# A nanobody against a bacterial UDP-N-acetylglucosamine O-acyltransferase

Target sequence: MAYAHIAHDCVVGSNVIMANCATLAGHVEVDNYVIFGGLCAVHQFCRIGKYAFISGLTGIPKDVPPYIIAAGPRAKPYGLNVVGLERHNFSKEEILILKKAYRLLFRSSLPLNTSLKIIQEELEGKHIEELVDFITNSKRGICR

Starting nanobody (VHH): EVQLVESGGGLVQAGGSLRLSCVASGINIEDDVTAWYRQPPGNERDWVATIYSRGTLYADSVKGRFTVSRDNAKNTLYLQMNSLEPEDTATYYCWDNDDEIWGQGTLVTVSS

Structure prediction before any mutation:
């Protein structure tokens, strides 16, 4: 894309799309199937989880979990990236389970550790394991 | 129509007890993550208690005083509130995570 920029020491996965003027600072990690809208900026050392959708004009100061839509000048979660997941043949059951996890993480006002405990004990599947692993290994914390 | 309907709120003296009920219709809450929240007057909605497949969890402010339970045969969530304090005054809401449905609330007033 025109004027997209990837600074030094970034790691960018497969099938990543960067629209016009999307910019990664140094040491950013972007997992597979991430889409950046135009004029997004990612702070150094952030990780962007697989299948995340970053809306246009988004500023990312912290890690973005996989499977979500992130938006705003200081990024917040705006739902599950259902359209992207459907396009990549996630089953309706898989998407439903991810929606339940999303609500517990971002819509419940629960403490993060409480949300993770419920998710690990109530929900199953490889995508849940990926989501929990990403969050528990986040050094900068996640966008919430 | 999917609904959660709370009841059992009212006026109670400090130190008293109340039992709130939340009856679900149009959905089955047996295997759901369900919870109670409360909104004190002029404040934001706060988490109170959750019941899920592996047990129950409580906010620190209510531990030891409140008990959440569920009667699956009646499709009903309960909150037993003991040793009530004036700070427990709020509108209490039930919530179902799986369908993201809120009840309309029941007012609890604890007088000193």
């Amino acid at each position: 894309m025109a004027y997209a920029h990837i600074a030094h020491d970034c790691v960018v996965g497969s099938n990543v799309i960067m629209a016009n003027c999307a910019t990664l600072a140094g040491h950013v990690e972007v997992d597979n199937y991430v889409i950046f809208g135009g004029l997004c900026a990612v702070h150094q050392f952030c990780r962007i989880g697989k299948y995340a959708f970053i809306s246009g004009l988004t500023g990312i100061p912290k890690d973005v979990p996989p499977y979500i839509i992130a938006a705003g000048p200081r990024a917040k979660p705006y739902g599950l990236n259902v359209v992207g997941l459907e396009r990549h043949n996630f089953s309706k059951e898989e998407i439903l389970i991810l929606k339940k996890a999303y609500r517990l993480l971002f819509r419940s006002s629960l403490p993060l550790n409480t949300s993770l405990k419920i998710i690990q004990e109530e929900l199953e599947g490889k995508h849940i394991e990926e989501l929990v692993d990403f969050i528990t290994n986040s050094k900068r914390g996640i966008c919430r | 129509e999917v609904q959660l309907v709370e009841s059992g709120g009212g006026l109670v003296q400090a130190g008293g007890s109340l039992r709130l009920s939340c009856v679900a219709s149009g959905i089955n809450i047996e295997d759901d993550v369900t919870a109670w929240y409360r909104q004190p007057p002029g404040n934001e909605r706060d988490w109170v208690a959750t019941i899920y497949s592996r047990g129950t969890l409580y906010a620190d402010s209510v531990k030891g005083r409140f008990t959440v339970s569920r009667d699956n045969a009646k499709n009903t969530l309960y909150l037993q509130m003991n040793s009530l304090e004036p700070e427990d005054t709020a509108t209490y809401y039930c919530w179902d995570n799986d369908d993201e449905i809120w009840g309309q609330g029941t007012l609890v007033t604890v007088s000193s």

The target was a bacterial acyl-(acyl-carrier-protein)--UDP-N-acetylglucosamine O-acyltransferase, possibly just one domain of it. Residues are numbered sequentially along each chain, without an antibody numbering scheme. All structures and binding effects here came from computational prediction, not from the bench.

The target site had three parts. A helix carrying Lys100, Arg103, Leu104 and Arg107 offered a largely basic surface to the nanobody's CDR3. A loop from Ser108 to Pro111 lay against the framework residues Tyr37 and Trp47. A further helical stretch presented Thr114, Lys117, Ile118 and the acidic pair Glu121 and Glu122, mostly to CDR1 and CDR2.

Each round was compared with the reference, meaning the best design up to that point.

## CDR3 and the basic helix

Round 1 introduced N97L, and the modelled interface improved. The binder's Asn97 had touched target Leu104 and hydrogen-bonded to the backbone of target Lys100. Leucine gave up that bond but nestled against Lys100, Arg103 and Leu104, while its own backbone still bonded to Arg103. Lysine and arginine have long hydrocarbon stems beneath their charged tips, so this spot was probably greasier than the sequence suggested. N97L entered the reference.

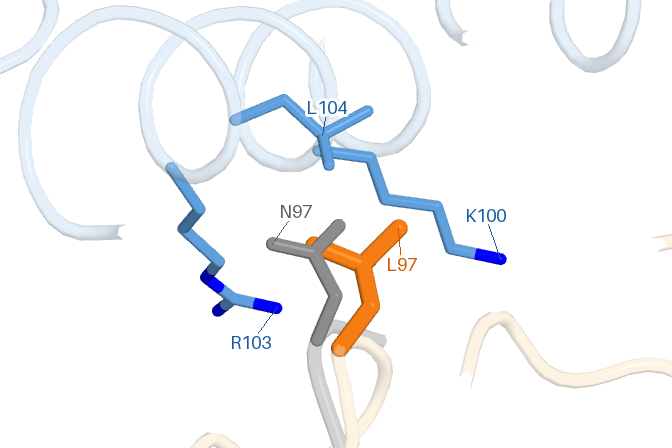
N97L beside target Lys100, Arg103 and Leu104, with the old side chain gray, the new one orange and target residues blue. Each close-up shows one of several predicted models, with close polar atoms joined by dashes; the text follows the consensus of the predictions, so the two can differ.

Round 2 tried E100D, which left predicted binding about the same. The shorter acid no longer leaned on target Arg107, but it kept the salt bridges to Arg103 and Arg107. Charge seemed to matter more than reach at this position. The reference retained Glu100.

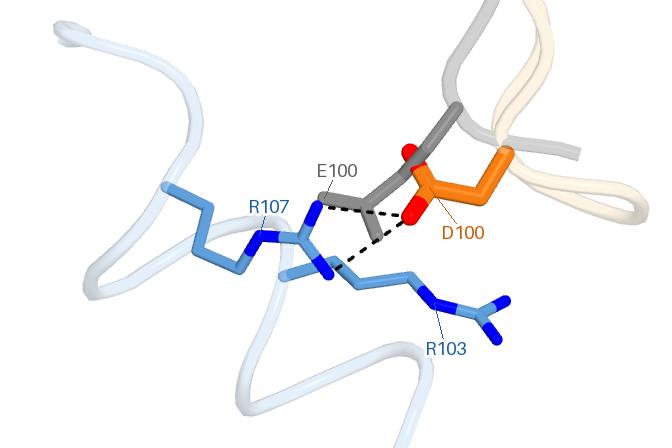
E100D with target Arg103 and Arg107.

## CDR1, CDR2 and their partners in CDR3

With V33T in round 3, the modelled interface deteriorated sharply. The binder's Val33 had rested against target Ile118 and Glu122. Threonine, nearly the same shape, traded those contacts for a hydrogen bond to Glu122, and binder Thr50 also lost touch with Ile118. The new bond apparently could not pay for the lost nonpolar contact, and Val33 stayed.

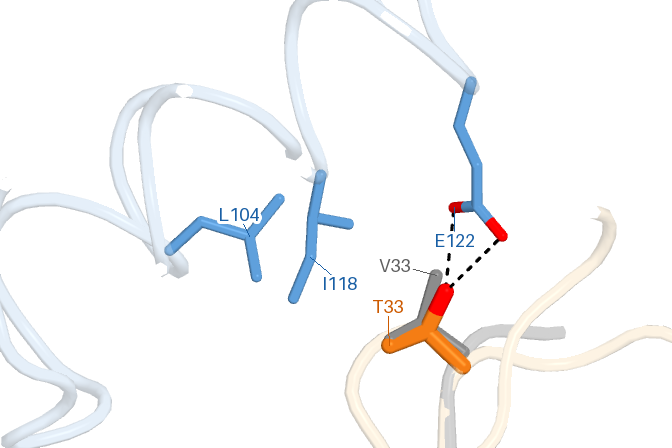
V33T with target Leu104, Ile118 and Glu122.

V33R+Y52N, in round 4, was expected to hurt badly. The complex could not be modelled reliably, so there were no new contacts to interpret. Binder Val33 and Tyr52 had both covered target Ile118, and replacing them with polar residues plausibly stripped that cover away. The effects of the two mutations could not be separated, and neither was kept.

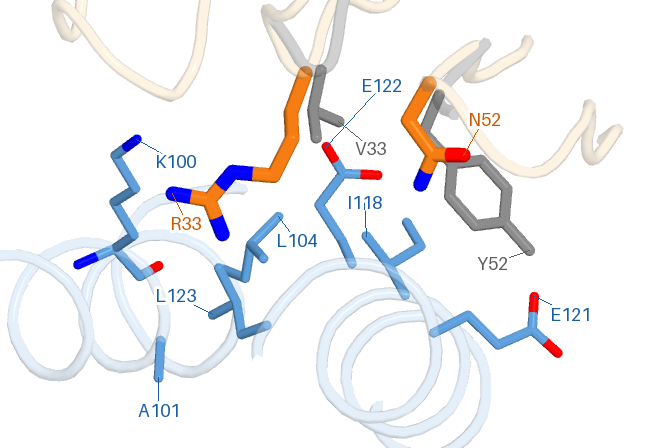
V33R+Y52N laid onto the earlier design's pose, near target Leu104, Ile118, Glu121 and Glu122.

Round 5 combined R54K+L57H+L97A, and the modelled interface deteriorated. In the binder, Lys54 met target Glu121 much as arginine had, while His57 exchanged target Lys117 for Thr114 and kept Ile118. Ala97 still reached target Leu104 but lost leucine's side-chain contacts with Lys100 and Arg103. That loss was a reasonable suspect, although this round alone could not assign blame. The reference was unchanged.

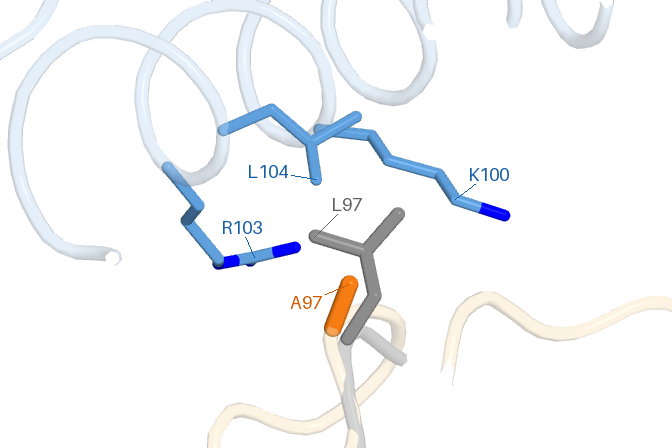
L97A with target Lys100, Arg103 and Leu104.

Round 6 brought D31N+T50F+E100D, a set that was expected to help. Binder position 31 only grazed target Glu122, before and after. Thr50 had touched target Ile118, whereas Phe50 lay against Leu110, a natural partner for an aromatic ring. Asp100 kept a salt bridge to target Arg103 but showed none to Arg107 in this model. Nearby, binder Trp47 picked up target Ser109 and Trp95 picked up Arg103, while Val33 lost Ile118.

Since E100D had been neutral alone and residue 31 sat at the edge, Phe50 was the likeliest contributor, but it was never tested separately. All three mutations were carried forward.

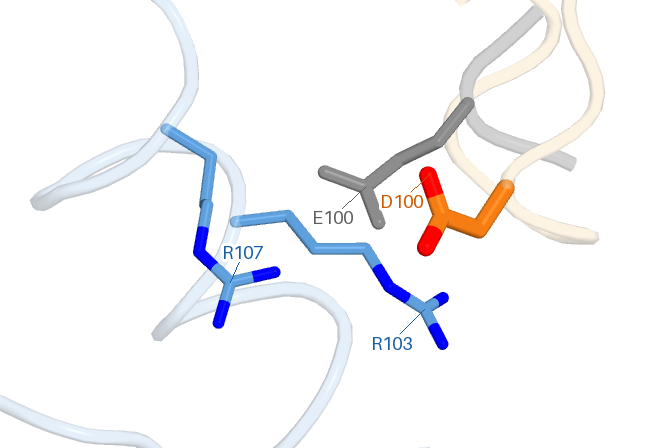
E100D with target Arg103 and Arg107.

## Position 97 and the aromatic residues

L97A appeared on its own in round 7 and was expected to hurt. The backbone hydrogen bond to target Arg103 survived, but the side-chain contacts with Lys100, Arg103 and Leu104 disappeared. A methyl group seemed too small to fill the space, which supported the suspicion from round 5. Leu97 remained.

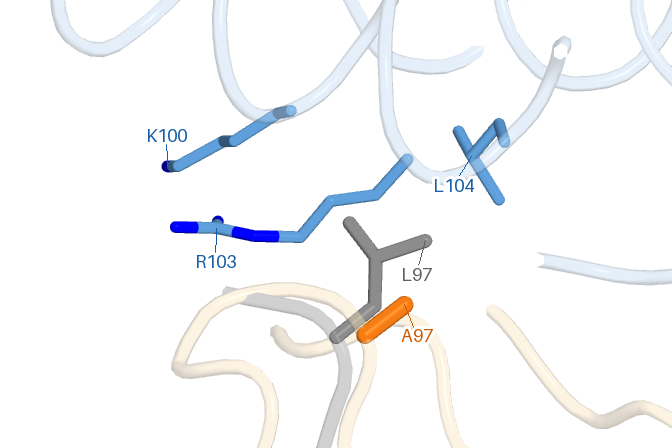
L97A with target Lys100, Arg103 and Leu104.

In round 8, Y52F made no appreciable difference to the modelled interface. Removing the binder's hydroxyl cost the hydrogen bond and other contact with target Glu121, yet the ring still lay across Ile118 and Glu122. The ring therefore looked more useful than the bond. With nothing gained, the reference kept Tyr52.

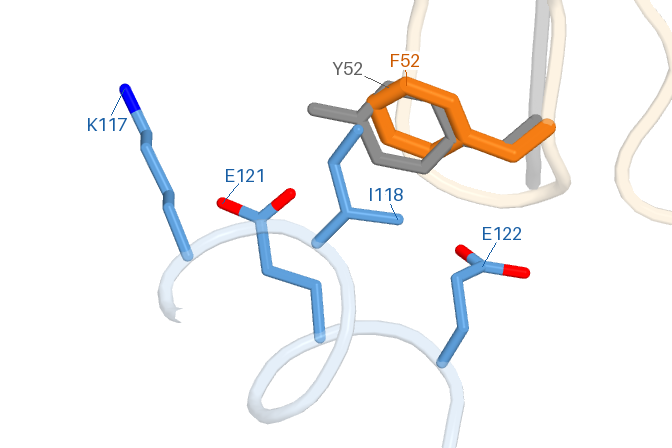
Y52F with target Lys117, Ile118, Glu121 and Glu122.

The modelled interface deteriorated in round 9, under W95Y+L97E. The binder's Trp95 had spanned target Arg103 and Ser108, whereas the smaller tyrosine hardly reached Arg103. Glu97 formed a salt bridge with Arg103 and still touched Leu104, but lacked leucine's nonpolar fit against Lys100 and Arg103. Either substitution could have caused the decline. The added charge pair did not make up for it, and both mutations were dropped.

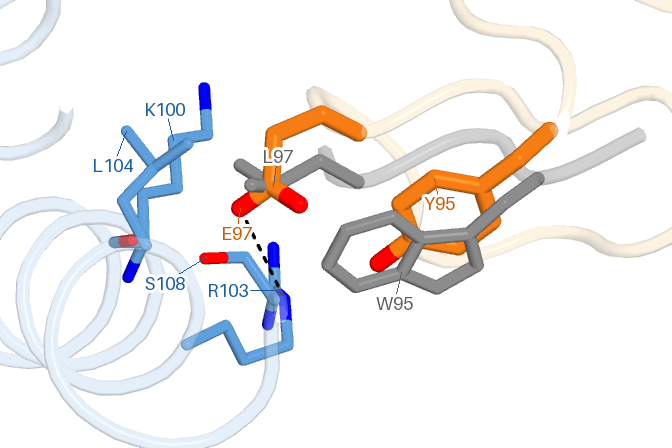
W95Y+L97E with target Lys100, Arg103, Leu104 and Ser108.

Round 10 tested N31E+F50Y+L97Y, which was expected to hurt severely. No trustworthy binding arrangement emerged, leaving the cause uncertain. Tyr97 may have been too bulky for leucine's place on the basic helix. Alternatively, Tyr50 may have put a hydroxyl against target Leu110, or Glu31 may have brought unwelcome charge near target Glu122. None was adopted.

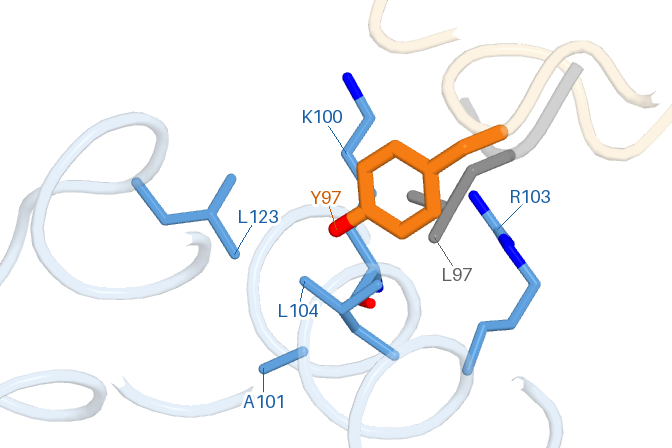
L97Y with target Lys100, Ala101, Arg103 and Leu104.

L97Q followed in round 11, and the modelled interface deteriorated. Glutamine restored the hydrogen bond to the target's Lys100 backbone that asparagine had once made, and it touched Lys100 and Leu104. However, it lost leucine's side-chain contact with Arg103, and the salt bridge from binder Asp100 to Arg103 also disappeared. Leucine stayed, having now outperformed both amides, which suggested that nonpolar bulk suited this spot better than hydrogen bonding did.

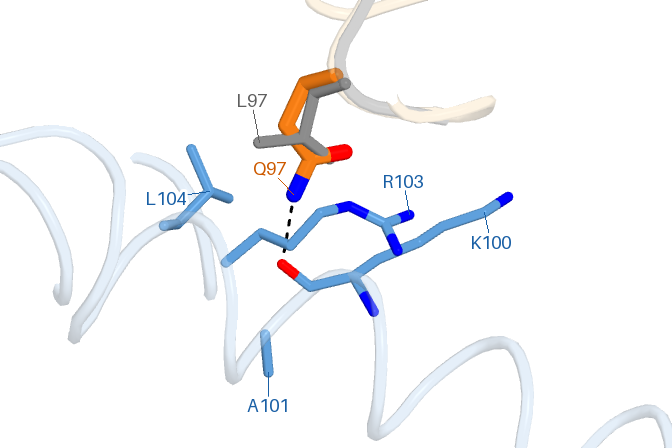
L97Q with target Lys100, Ala101, Arg103 and Leu104.

## The charged patches

Round 12 made Y52H+R54K+D100Q, and a large loss of predicted binding followed. Binder His52 preserved tyrosine's contacts and added a hydrogen bond to target Glu122, while Lys54 stayed against Glu121. Gln100 still touched target Arg103 but, being neutral, could not form a salt bridge. Binder Trp95 also lost its hold on Arg103. The missing charge was the most evident explanation, though it was not isolated, and the set was discarded.

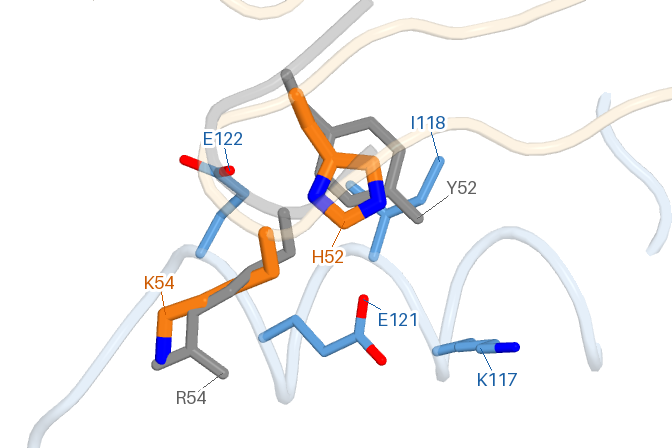
Y52H+R54K with target Lys117, Ile118, Glu121 and Glu122.

Y52E, the mutation in round 13, was expected to hurt. It placed a negative binder side chain close to target Glu121 and Glu122, and it gave up both the ring's contact with Ile118 and the hydrogen bond to Glu121. Phenylalanine had shown that bond to be dispensable, so charge repulsion and the uncovered Ile118 were the more likely causes. Tyr52 was retained.

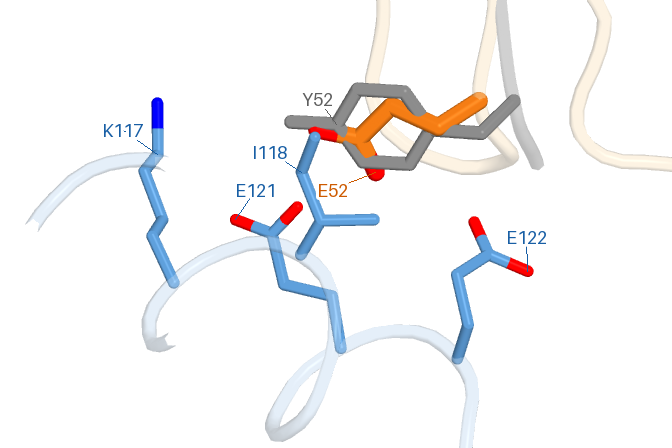
Y52E with target Lys117, Ile118, Glu121 and Glu122.

Round 14 paired V33I+R54K, and the modelled interface improved. Binder Ile33 leaned on target Glu122 as valine had, with slightly more nonpolar bulk. Lys54 kept the contact with target Glu121 and gained a hydrogen bond from its backbone to Glu122. These small changes only partly explained the result. R54K had also been present in two losing combinations, and neither mutation was tried alone, so the credit belonged to the pair. Both joined the reference.

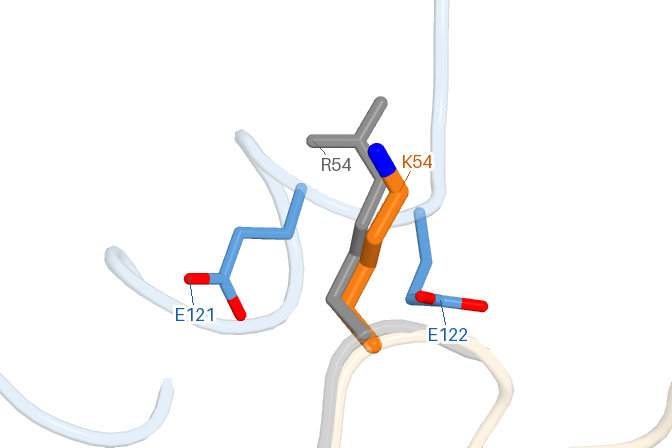
R54K with target Glu121 and Glu122.

## Around the target's Arg103

F50M+D98W+D100T came in round 15 and was expected to hurt greatly. Binder Met50 touched target Leu110 and Ile118, and Trp98 spread over target Leu96, Lys99, Lys100 and Arg103. Yet the salt bridge from Asp98 to Lys100 was gone, as were those that Asp100 made in the current reference to Arg103 and Arg107. Thr100 merely brushed Arg103. Broader contact apparently could not replace charge pairing on this helix, although a role for Met50 could not be excluded. The reference stood.

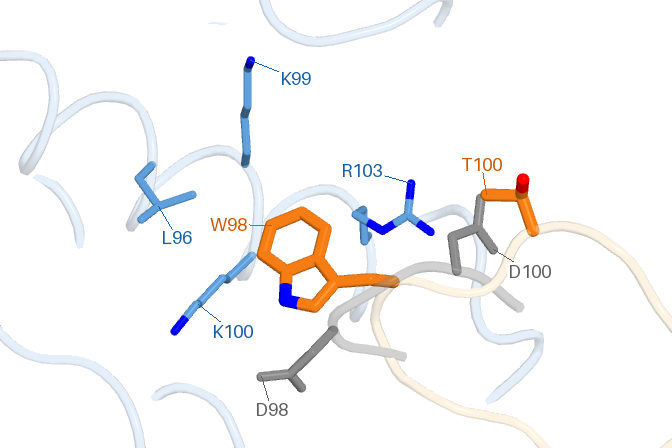
D98W+D100T with target Leu96, Lys99, Lys100 and Arg103, with the old binder laid onto the new pose.

Under W95G in round 16, the modelled interface deteriorated steeply. The binder's tryptophan had lain against target Arg103, Arg107 and Ser108, and glycine made no stable contact with the target. Binder Leu97 also slipped away from Lys100 and Arg103. The large, flat indole suited the arginine side chains and probably braced CDR3 too, whereas glycine may have left the loop more mobile. Trp95 was kept.

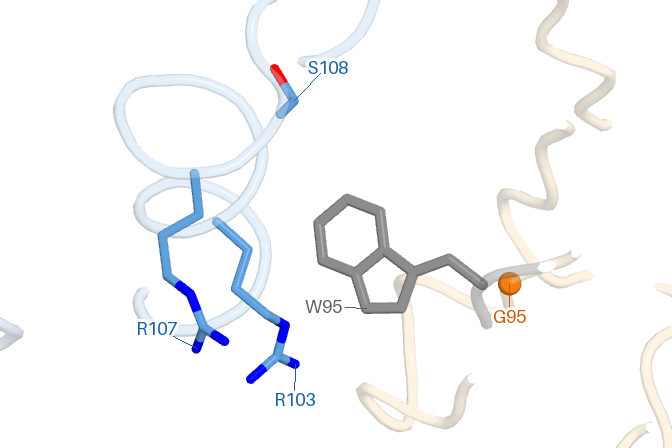
W95G with target Arg103, Arg107 and Ser108.

Round 17 tried D99P+D100N, which was expected to hurt considerably. Binder residue 99 scarcely met target Arg103 in either form. Asn100, close to aspartate in shape, still touched Arg103 but lost the salt bridges to it and Arg107, and binder Trp95 lost its target contacts. Proline may have distorted the loop, so the cause remained ambiguous. Still, every variant that neutralized position 100 had fared far worse, always alongside other mutations. The pair was rejected.

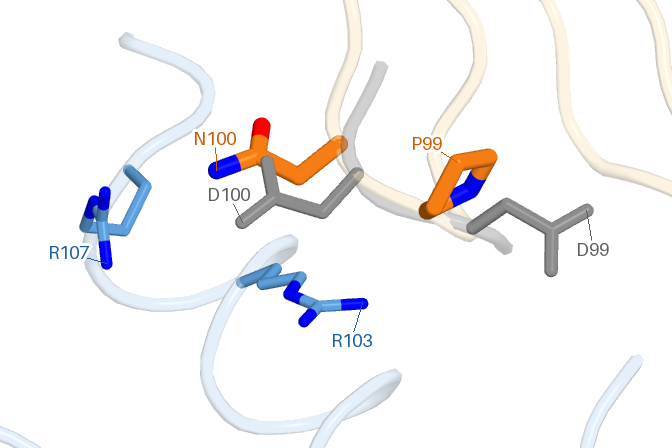
D99P+D100N with target Arg103 and Arg107.

## The whole interface

The best design was the reference from round 14, carrying D31N+V33I+T50F+R54K+N97L+E100D. Its interface was modelled with confidence, and its predicted binding was far better than that of the starting nanobody.

Final sequence: EVQLVESGGGLVQAGGSLRLSCVASGINIENDITAWYRQPPGNERDWVAFIYSKGTLYADSVKGRFTVSRDNAKNTLYLQMNSLEPEDTATYYCWDLDDDIWGQGTLVTVSS

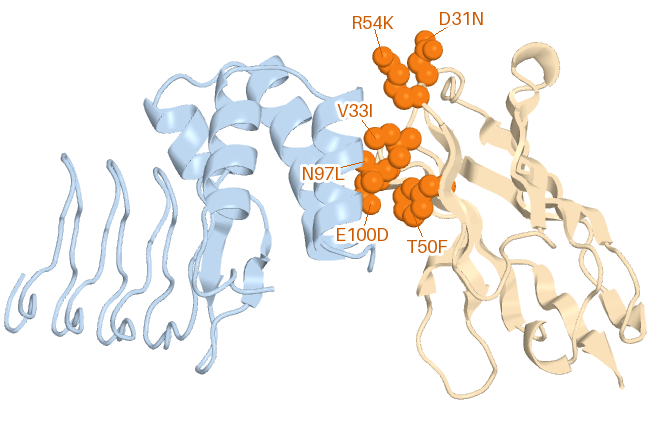
The final complex, with the target pale blue, the binder pale orange and side chains that differ from the start shown as orange spheres.

Against the target's basic helix, the predictions favored nonpolar bulk together with negative charge. Binder Leu97 fitted among Lys100, Arg103 and Leu104, and Trp95 covered Arg103, Arg107 and Ser108. An acid at binder position 100, either aspartate or glutamate, paired with the arginines, while Asp98 paired with target Lys100. The evidence for needing those acids came only from combined mutations.

Near target Ile118, Glu121 and Glu122, the predictions favored valine or isoleucine at binder position 33 and tyrosine or phenylalanine at 52, with Ser53 and the Lys54 backbone bonding to Glu122. Along the target's loop, the best model used binder Phe50 and Trp47 against Leu110 and Tyr37 against Ser108, although the two framework residues were never varied.

The changes to avoid, by these predictions, were a polar residue at binder position 33, an acid at 52, removal of the ring at 95, a small or polar residue at 97, and probably loss of the acids at 98 and 100. A new hydrogen bond or salt bridge repeatedly failed to help when it came at the expense of a good nonpolar fit.